Designing a minibinder against dihydroneopterin aldolase

The target is dihydroneopterin aldolase from Acidocella sp.

Target sequence: MLKYEASLVLRGLVVSASIGVHDFERENRQRLLIDVELTLANPLRPQRDDISEVLDYRFLHTEIQKLLSAGHYELQETLTHDIARFCLSRPEVTRVSIHTRKPDIYPDVESIGYNLTVEK

Starting minibinder sequence: SEAEFERRAQAFAQRYAEWLARQHGKDASTLRVEFEREAEEGGLPFRKYYARDANGKVLFAPHVLVENILR

Computed backbone of the complex, before any changes:
Amino acid sequence: MLKYEASLVLRGLVVSASIGVHDFERENRQRLLIDVELTLANPLRPQRDDISEVLDYRFLHTEIQKLLSAGHYELQETLTHDIARFCLSRPEVTRVSIHTRKPDIYPDVESIGYNLTVEK
Amino acid sequence: SEAEFERRAQAFAQRYAEWLARQHGKDASTLRVEFEREAEEGGLPFRKYYARDANGKVLFAPHVLVENILR
């Protein structure tokens, strides 16, 4: 008996973000790295080889950019939860895992970030 | 101009490094930035700098997005 698990993955999205609690961060954009994994309610082979059979992943890139262009985020946590919210509004998605991180802080640290997993 | 861009980028990197120093309890007054290289990720060009204290120790490595300079 086969058991299937399937996800859509956006890995290594680099964005220009207005994010942070400090005055310099409010006045200046910084690099932010974002990974998103969407666990799918239907992990099975599509009945037809057609885009209408699957969740179109393009909304991820579009909606993330809209969130970032709408204003300033104080916290990575808030942005990450907002991303999770729109992902989980999709009936095709049962779980979302998101990692956001600031890579430009310390010379001896690759990045500092926040990881969130939310399941319906 | 290229020279004006580089002066503005250097000044921005210096302010960025000084801000980082204040956030981490370091002495901003002696901090000096040195350009390392140009880079680009995901279509976002940026410049990397090292920020050194009076003893030459690297304390921070601010990455300055080019768009912050061109605005």

Every structure and binding outcome described here is predicted by computation, and none is measured.

Following the binder mutation F12H, predicted affinity stays at about the level of the starting design, which serves as the parent sequence. Phe12, in the binder's first helix, rests against target Phe24 and Asn28. Histidine offers a smaller, more polar ring, but the mutant cannot be placed reliably on the target, so it is unclear whether those contacts survive. The mutation is not kept.

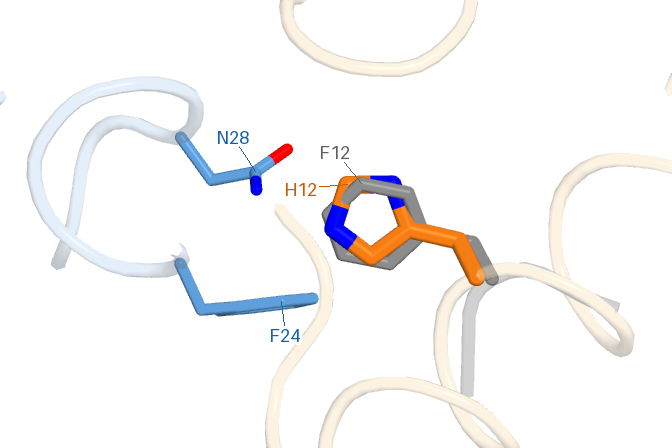
F12H beside target Phe24 and Asn28, with the old side chain in gray, the new one in orange and target residues in blue. Dashes in these pictures mark polar contacts in a single prediction; some don't hold up in repeat predictions, and the text doesn't count them.

The thing to know about A61Q is that it leaves the predicted interaction essentially unchanged. Ala61, in a binder loop, only grazes target Asp104 and Pro107. Glutamine is longer and can form hydrogen bonds, but the modelled complex is too uncertain to show whether it finds a partner. Alanine stays.

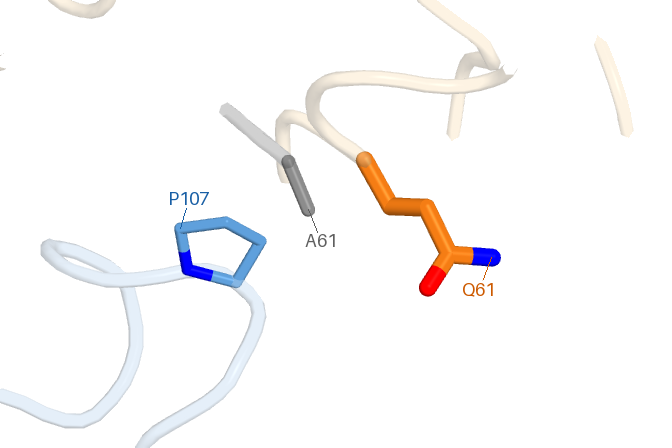
A61Q shown with target Pro107.

For F46G, the prediction is a decline from the parent sequence. Phe46, on the binder's second strand, lies against target Arg31, a natural pairing because an aromatic ring can cover an arginine side chain. Glycine removes that surface and may loosen the strand, and the design has no well-defined binding position. Phe46 is retained.

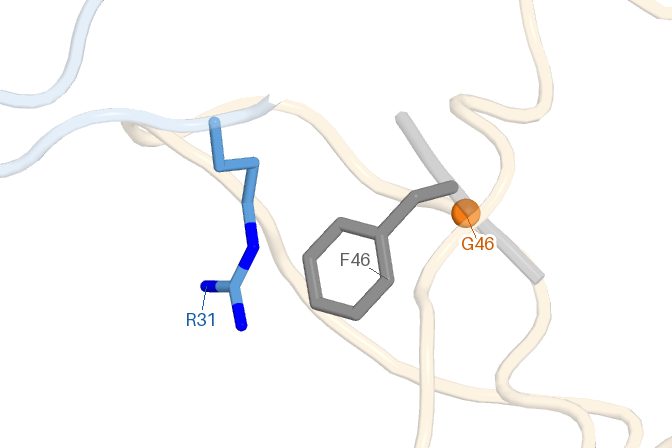
F46G overlaid on the pose of the parent sequence, with target Arg31.

The binder next receives F12Y+F60Q+E67I, and the outcome is a decline in predicted binding. In the parent sequence, Phe12 meets target Phe24 and Asn28, and loop residue Phe60 brushes target Ile105 and Pro107. Glu67, in the second helix, forms a hydrogen bond with target Ser16 and a salt bridge with Arg29. Isoleucine can make neither, which is a plausible cause, but the mutations are not separated and their new contacts are unresolved. All are dropped.

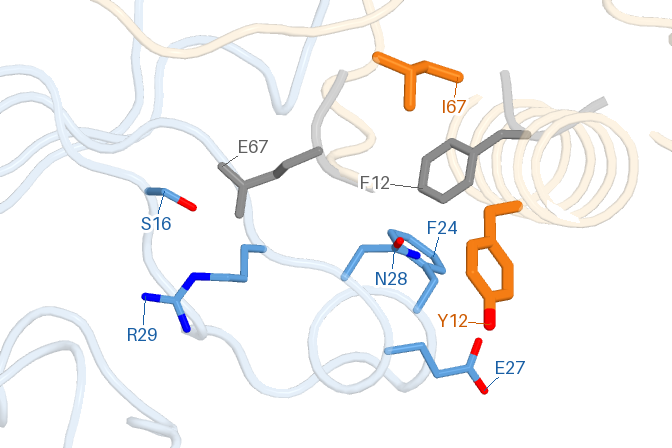
F12Y and E67I with target Ser16, Phe24, Glu27, Asn28 and Arg29.

Predicted affinity following F5Y+F12I+W19G increases relative to the parent sequence. All three sites lie in the binder's first helix. Position 5 has no lasting target contact before or after, while Ile12 keeps the contact with target Asn28 and gives up Phe24. The bulky Trp19 covers target His22, Phe24 and Glu25, whereas Gly19 only skims Phe24.

Elsewhere, binder Arg15 gains a salt bridge to target Glu27, binder Leu20 meets target Phe24, and binder Glu41 loses its contact with target Val14. Removing bulk may let the helix settle differently, although no single mutation can be credited. This design becomes the parent sequence.

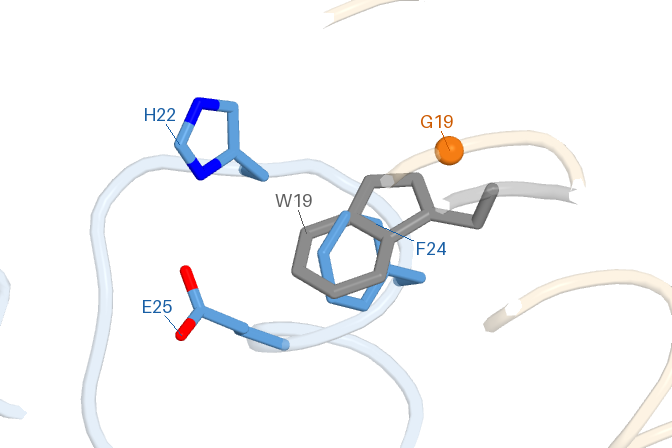
W19G with target His22, Phe24 and Glu25.

E41R is predicted to weaken the interaction with the target. Glu41, on the binder's first strand, forms a salt bridge with target Arg31. The new arginine still touches that residue but places one positive charge beside another, so repulsion probably replaces attraction. Glu41 stays.

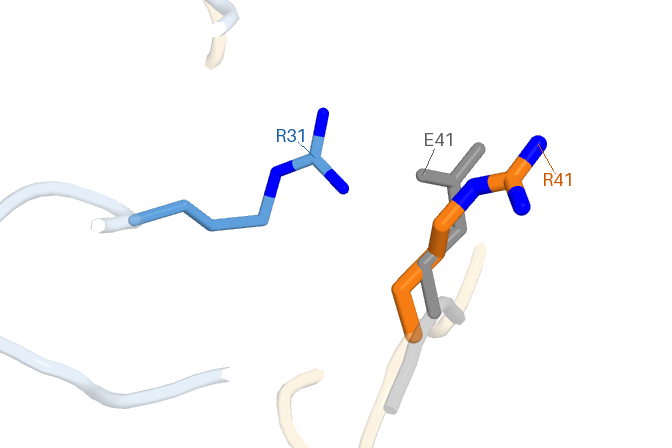
E41R beside target Arg31.

For I12F+E41D+E67S, computed affinity falls below that of the parent sequence. The design restores the ring at binder position 12, where isoleucine touches target Asn28, and shortens both glutamates. Aspartate keeps the charge at position 41 but may reach target Arg31 less easily. Serine lacks the charge and length with which binder Glu67 engages target Arg29 and Ser16. With no dependable model of the complex, these effects cannot be disentangled, and the design is set aside.

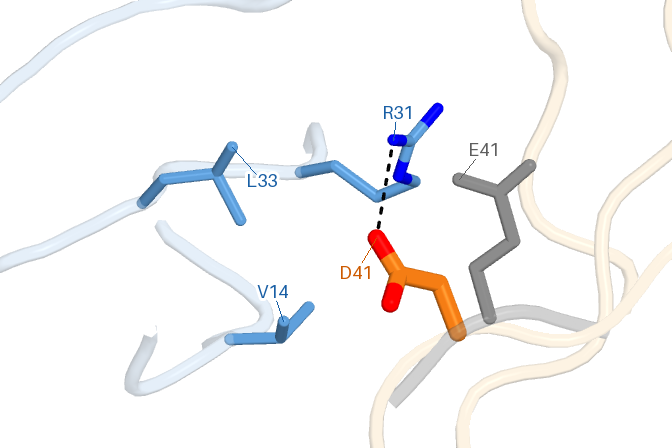
E41D with target Val14, Arg31 and Leu33.

The next design carries E2R+L44V+A61S, and the outcome is no appreciable change in predicted binding. Position 2, in the binder's first helix, makes no persistent target contact with either charge. On the second strand, Leu44 spans target Val14, Val15 and Ser16, while the shorter valine reaches only Val14. In the loop, Ser61 touches target Pro107 just as alanine does. Some trimming at position 44 therefore seems tolerable in this combination, but the parent sequence stands.

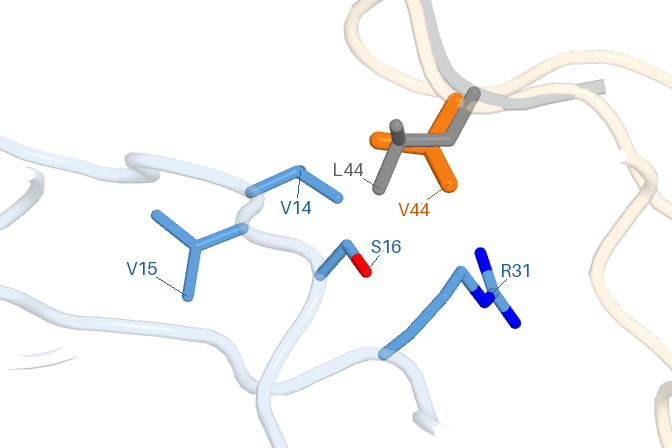
L44V with target Val14, Val15, Ser16 and Arg31.

Modelled affinity following L65Q decreases. Leu65, on the binder's third strand, nestles against target Ser16, Arg29 and Gln30. Although these residues are polar, their carbon atoms offer a surface for a nonpolar side chain, and glutamine may be more costly to bury there. The mutant has no reliable placement, and leucine is kept.

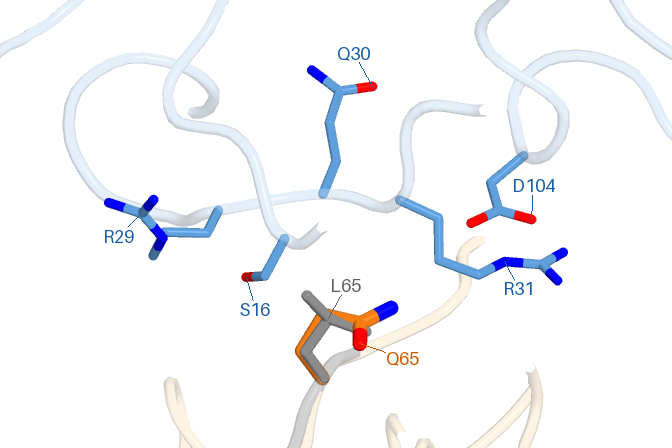
L65Q among target Ser16, Arg29, Gln30, Arg31 and Asp104.

The main point about E41K is that it weakens the predicted interaction. Lysine touches target Arg31 but exchanges the salt bridge for a pair of like charges, and binder Ile12 also loses its contact with target Asn28. Both positive replacements fare poorly, which suggests that the negative charge matters at position 41. Glutamate again remains.

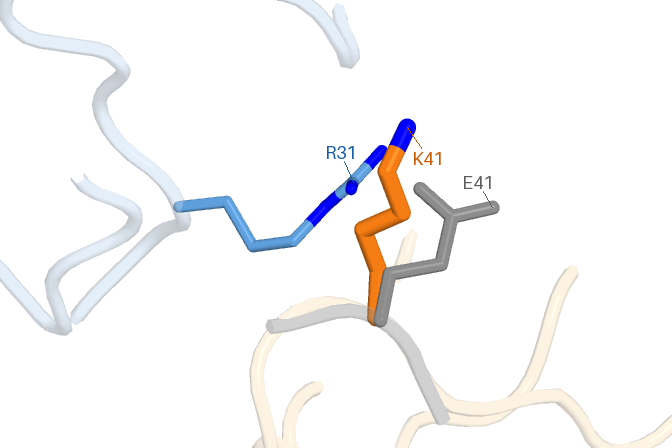
E41K beside target Arg31.

For N68F, the prediction is a steep decline from the parent sequence. Asn68, in the binder's second helix, touches target Asn28 and forms a hydrogen bond to the backbone of Arg29. Phenylalanine cannot make that bond and may be too large to sit so near the target's main chain. No clear binding position emerges, and the mutation is discarded.

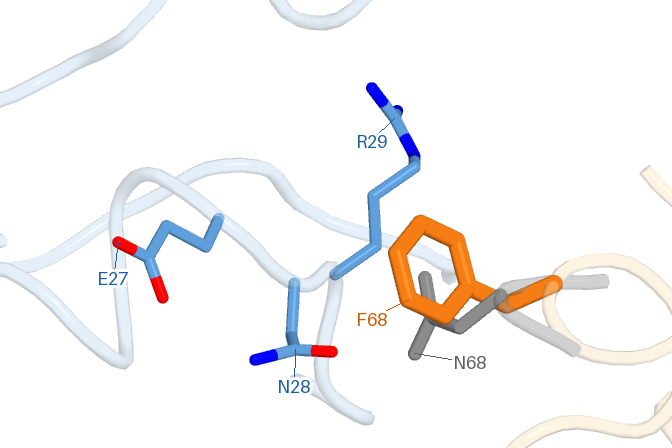
N68F with target Glu27, Asn28 and Arg29.

The mutation Y16W is made in the binder, and the outcome is an improvement in predicted binding. Tyr16, in the first helix, contacts only target Phe24. Tryptophan keeps that contact and extends to target Glu25 and Gln30, so its broader ring system appears to fill space that tyrosine leaves open. Y16W is carried into the parent sequence.

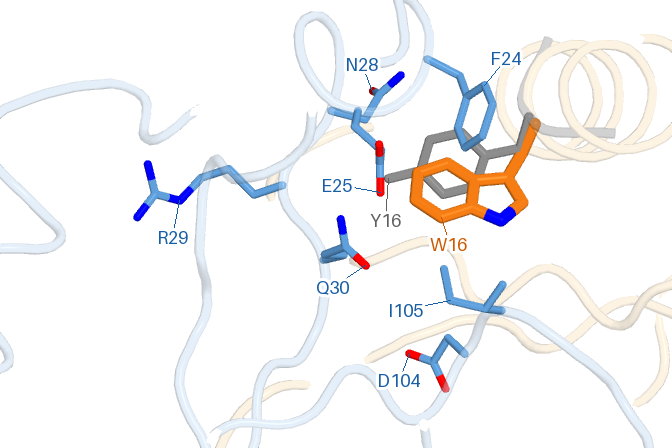
Y16W with target residues including Phe24, Glu25, Asn28 and Gln30.

Expected affinity following H63Y+L65F+N68F decreases sharply. On the binder's third strand, His63 forms a hydrogen bond with target Asp104, and Leu65 fits against target Ser16, Arg29 and Gln30. Nearby, binder Asn68 bonds to the target backbone at Arg29. Larger rings may crowd this region, though the new contacts cannot be established. Because N68F is very damaging alone, the result says little about the other two mutations. None is kept.

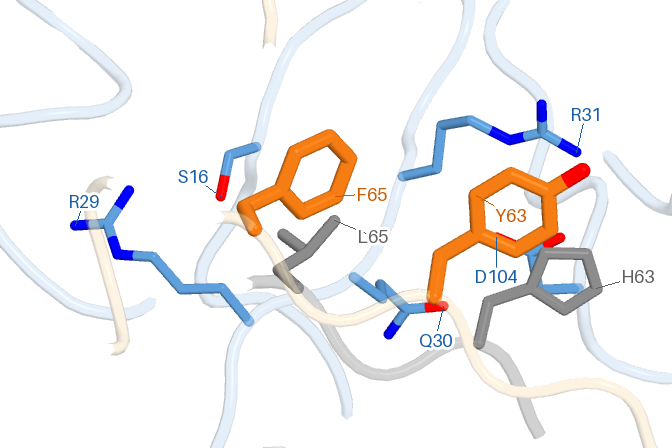
L65F and H63Y with target Ser16, Arg29, Gln30, Arg31 and Asp104.

L44R+E67K+R71A is predicted to weaken the interaction greatly. Binder Leu44 lies along target Val14, Val15 and Ser16, a largely nonpolar patch that arginine may suit poorly. Lysine reverses the charge of binder Glu67, the partner of target Arg29 and Ser16, while alanine replaces the terminal Arg71, which makes only glancing contact with target Arg29. Repulsion from Arg29 is a reasonable suspect, but the complex is poorly defined and no mutation is isolated. The parent sequence is unchanged.

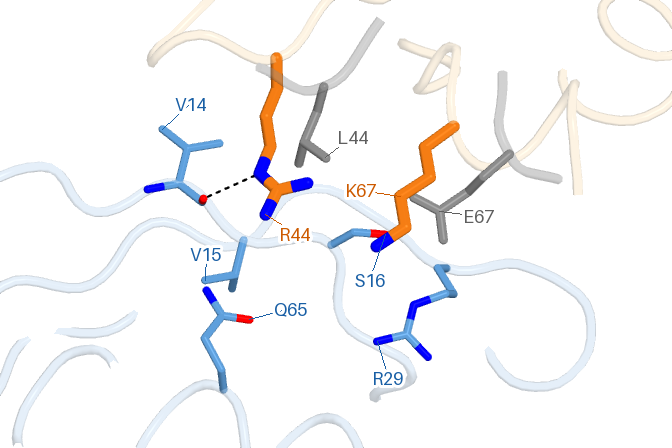
L44R and E67K with target Val14, Val15, Ser16, Arg29 and Gln65.

For H63A, the prediction is a large improvement over the parent sequence. Alanine on the third strand gives up the histidine's hydrogen bond to target Asp104 but still touches that residue. Binder Trp16 now reaches target Asn28, and binder Leu20 reaches target Ile105. Less favorably, binder Lys48 comes near the like-charged target Arg31, and binder Leu44 loses target Val15. The small side chain may permit a closer fit that is worth more than the lost hydrogen bond. This design becomes the parent sequence.

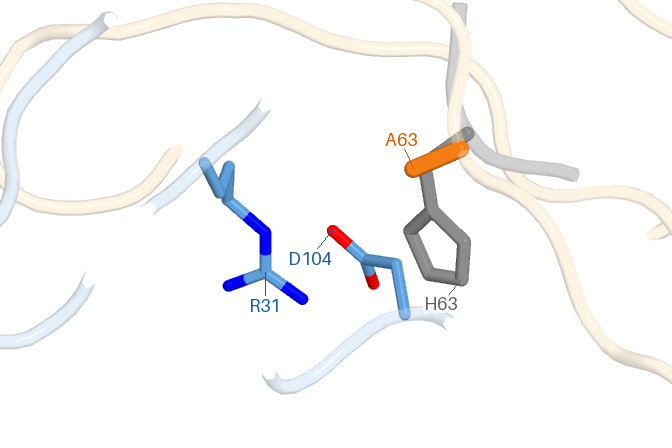
H63A with target Arg31 and Asp104.

The binder then receives F46S, and the outcome is a large decline in predicted binding. Serine is too small to replace the ring that the second strand lays against target Arg31, and the mutant's position on the target is uncertain. Together with the glycine result, this suggests that the site needs a substantial side chain. Phe46 stays.

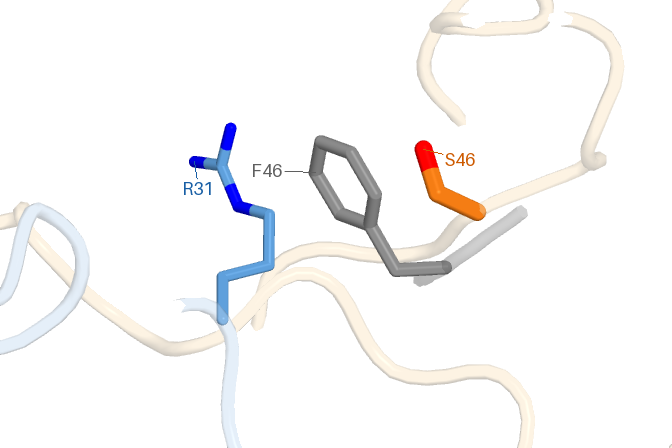
F46S overlaid on the pose of the parent sequence, with target Arg31.

Computed affinity following K48D falls far below that of the parent sequence. Lys48, on the binder's second strand, sits near target Arg31 but also forms a salt bridge with target Asp104. Aspartate removes the positive pairing only to set its negative charge beside Asp104. Contacts also vanish between binder Trp16, Leu20 and Phe60 and target Asn28, Ile105 and Tyr106, respectively. The salt bridge apparently outweighs the nearby repulsion and helps seat the wider interface, so lysine is retained.

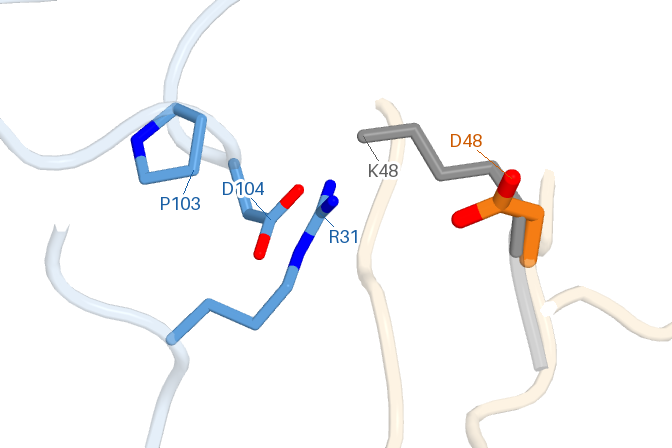
K48D with target Arg31, Pro103 and Asp104.

The best design overall carries F5Y+F12I+Y16W+W19G+H63A. Its interface is modelled with confidence, and it is predicted to bind far better than the starting design.

Its sequence is: SEAEYERRAQAIAQRWAEGLARQHGKDASTLRVEFEREAEEGGLPFRKYYARDANGKVLFAPAVLVENILR

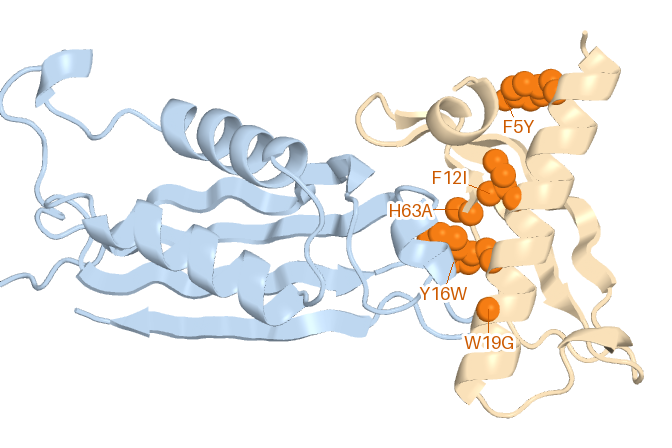
The whole final complex, with the target in pale blue, the binder in pale orange and side chains that differ from the start as orange spheres.

Against this target, the predictions favor a binder with matched charges: Glu41 facing target Arg31, Lys48 facing Asp104, Glu67 facing Arg29 and Arg15 facing Glu27. Single mutations support the first two pairs, whereas Glu67 is changed only in combinations and Arg15 is untested. They also favor a phenylalanine ring at binder position 46 against target Arg31, a nonpolar leucine at 65 against Ser16, Arg29 and Gln30, and a compact hydrogen-bonding asparagine at 68 against the Arg29 backbone.

The preferred size depends on the site. The models favor a broad tryptophan at binder position 16 over target Phe24 and its neighbors, but a small alanine at 63 beside target Asp104. Smaller residues at binder positions 12 and 19 are favored as part of a combined change. The changes to avoid, by these predictions, are charge reversal at binder position 41 or 48, a tiny residue at 46, a polar glutamine at 65 and a bulky ring at 68.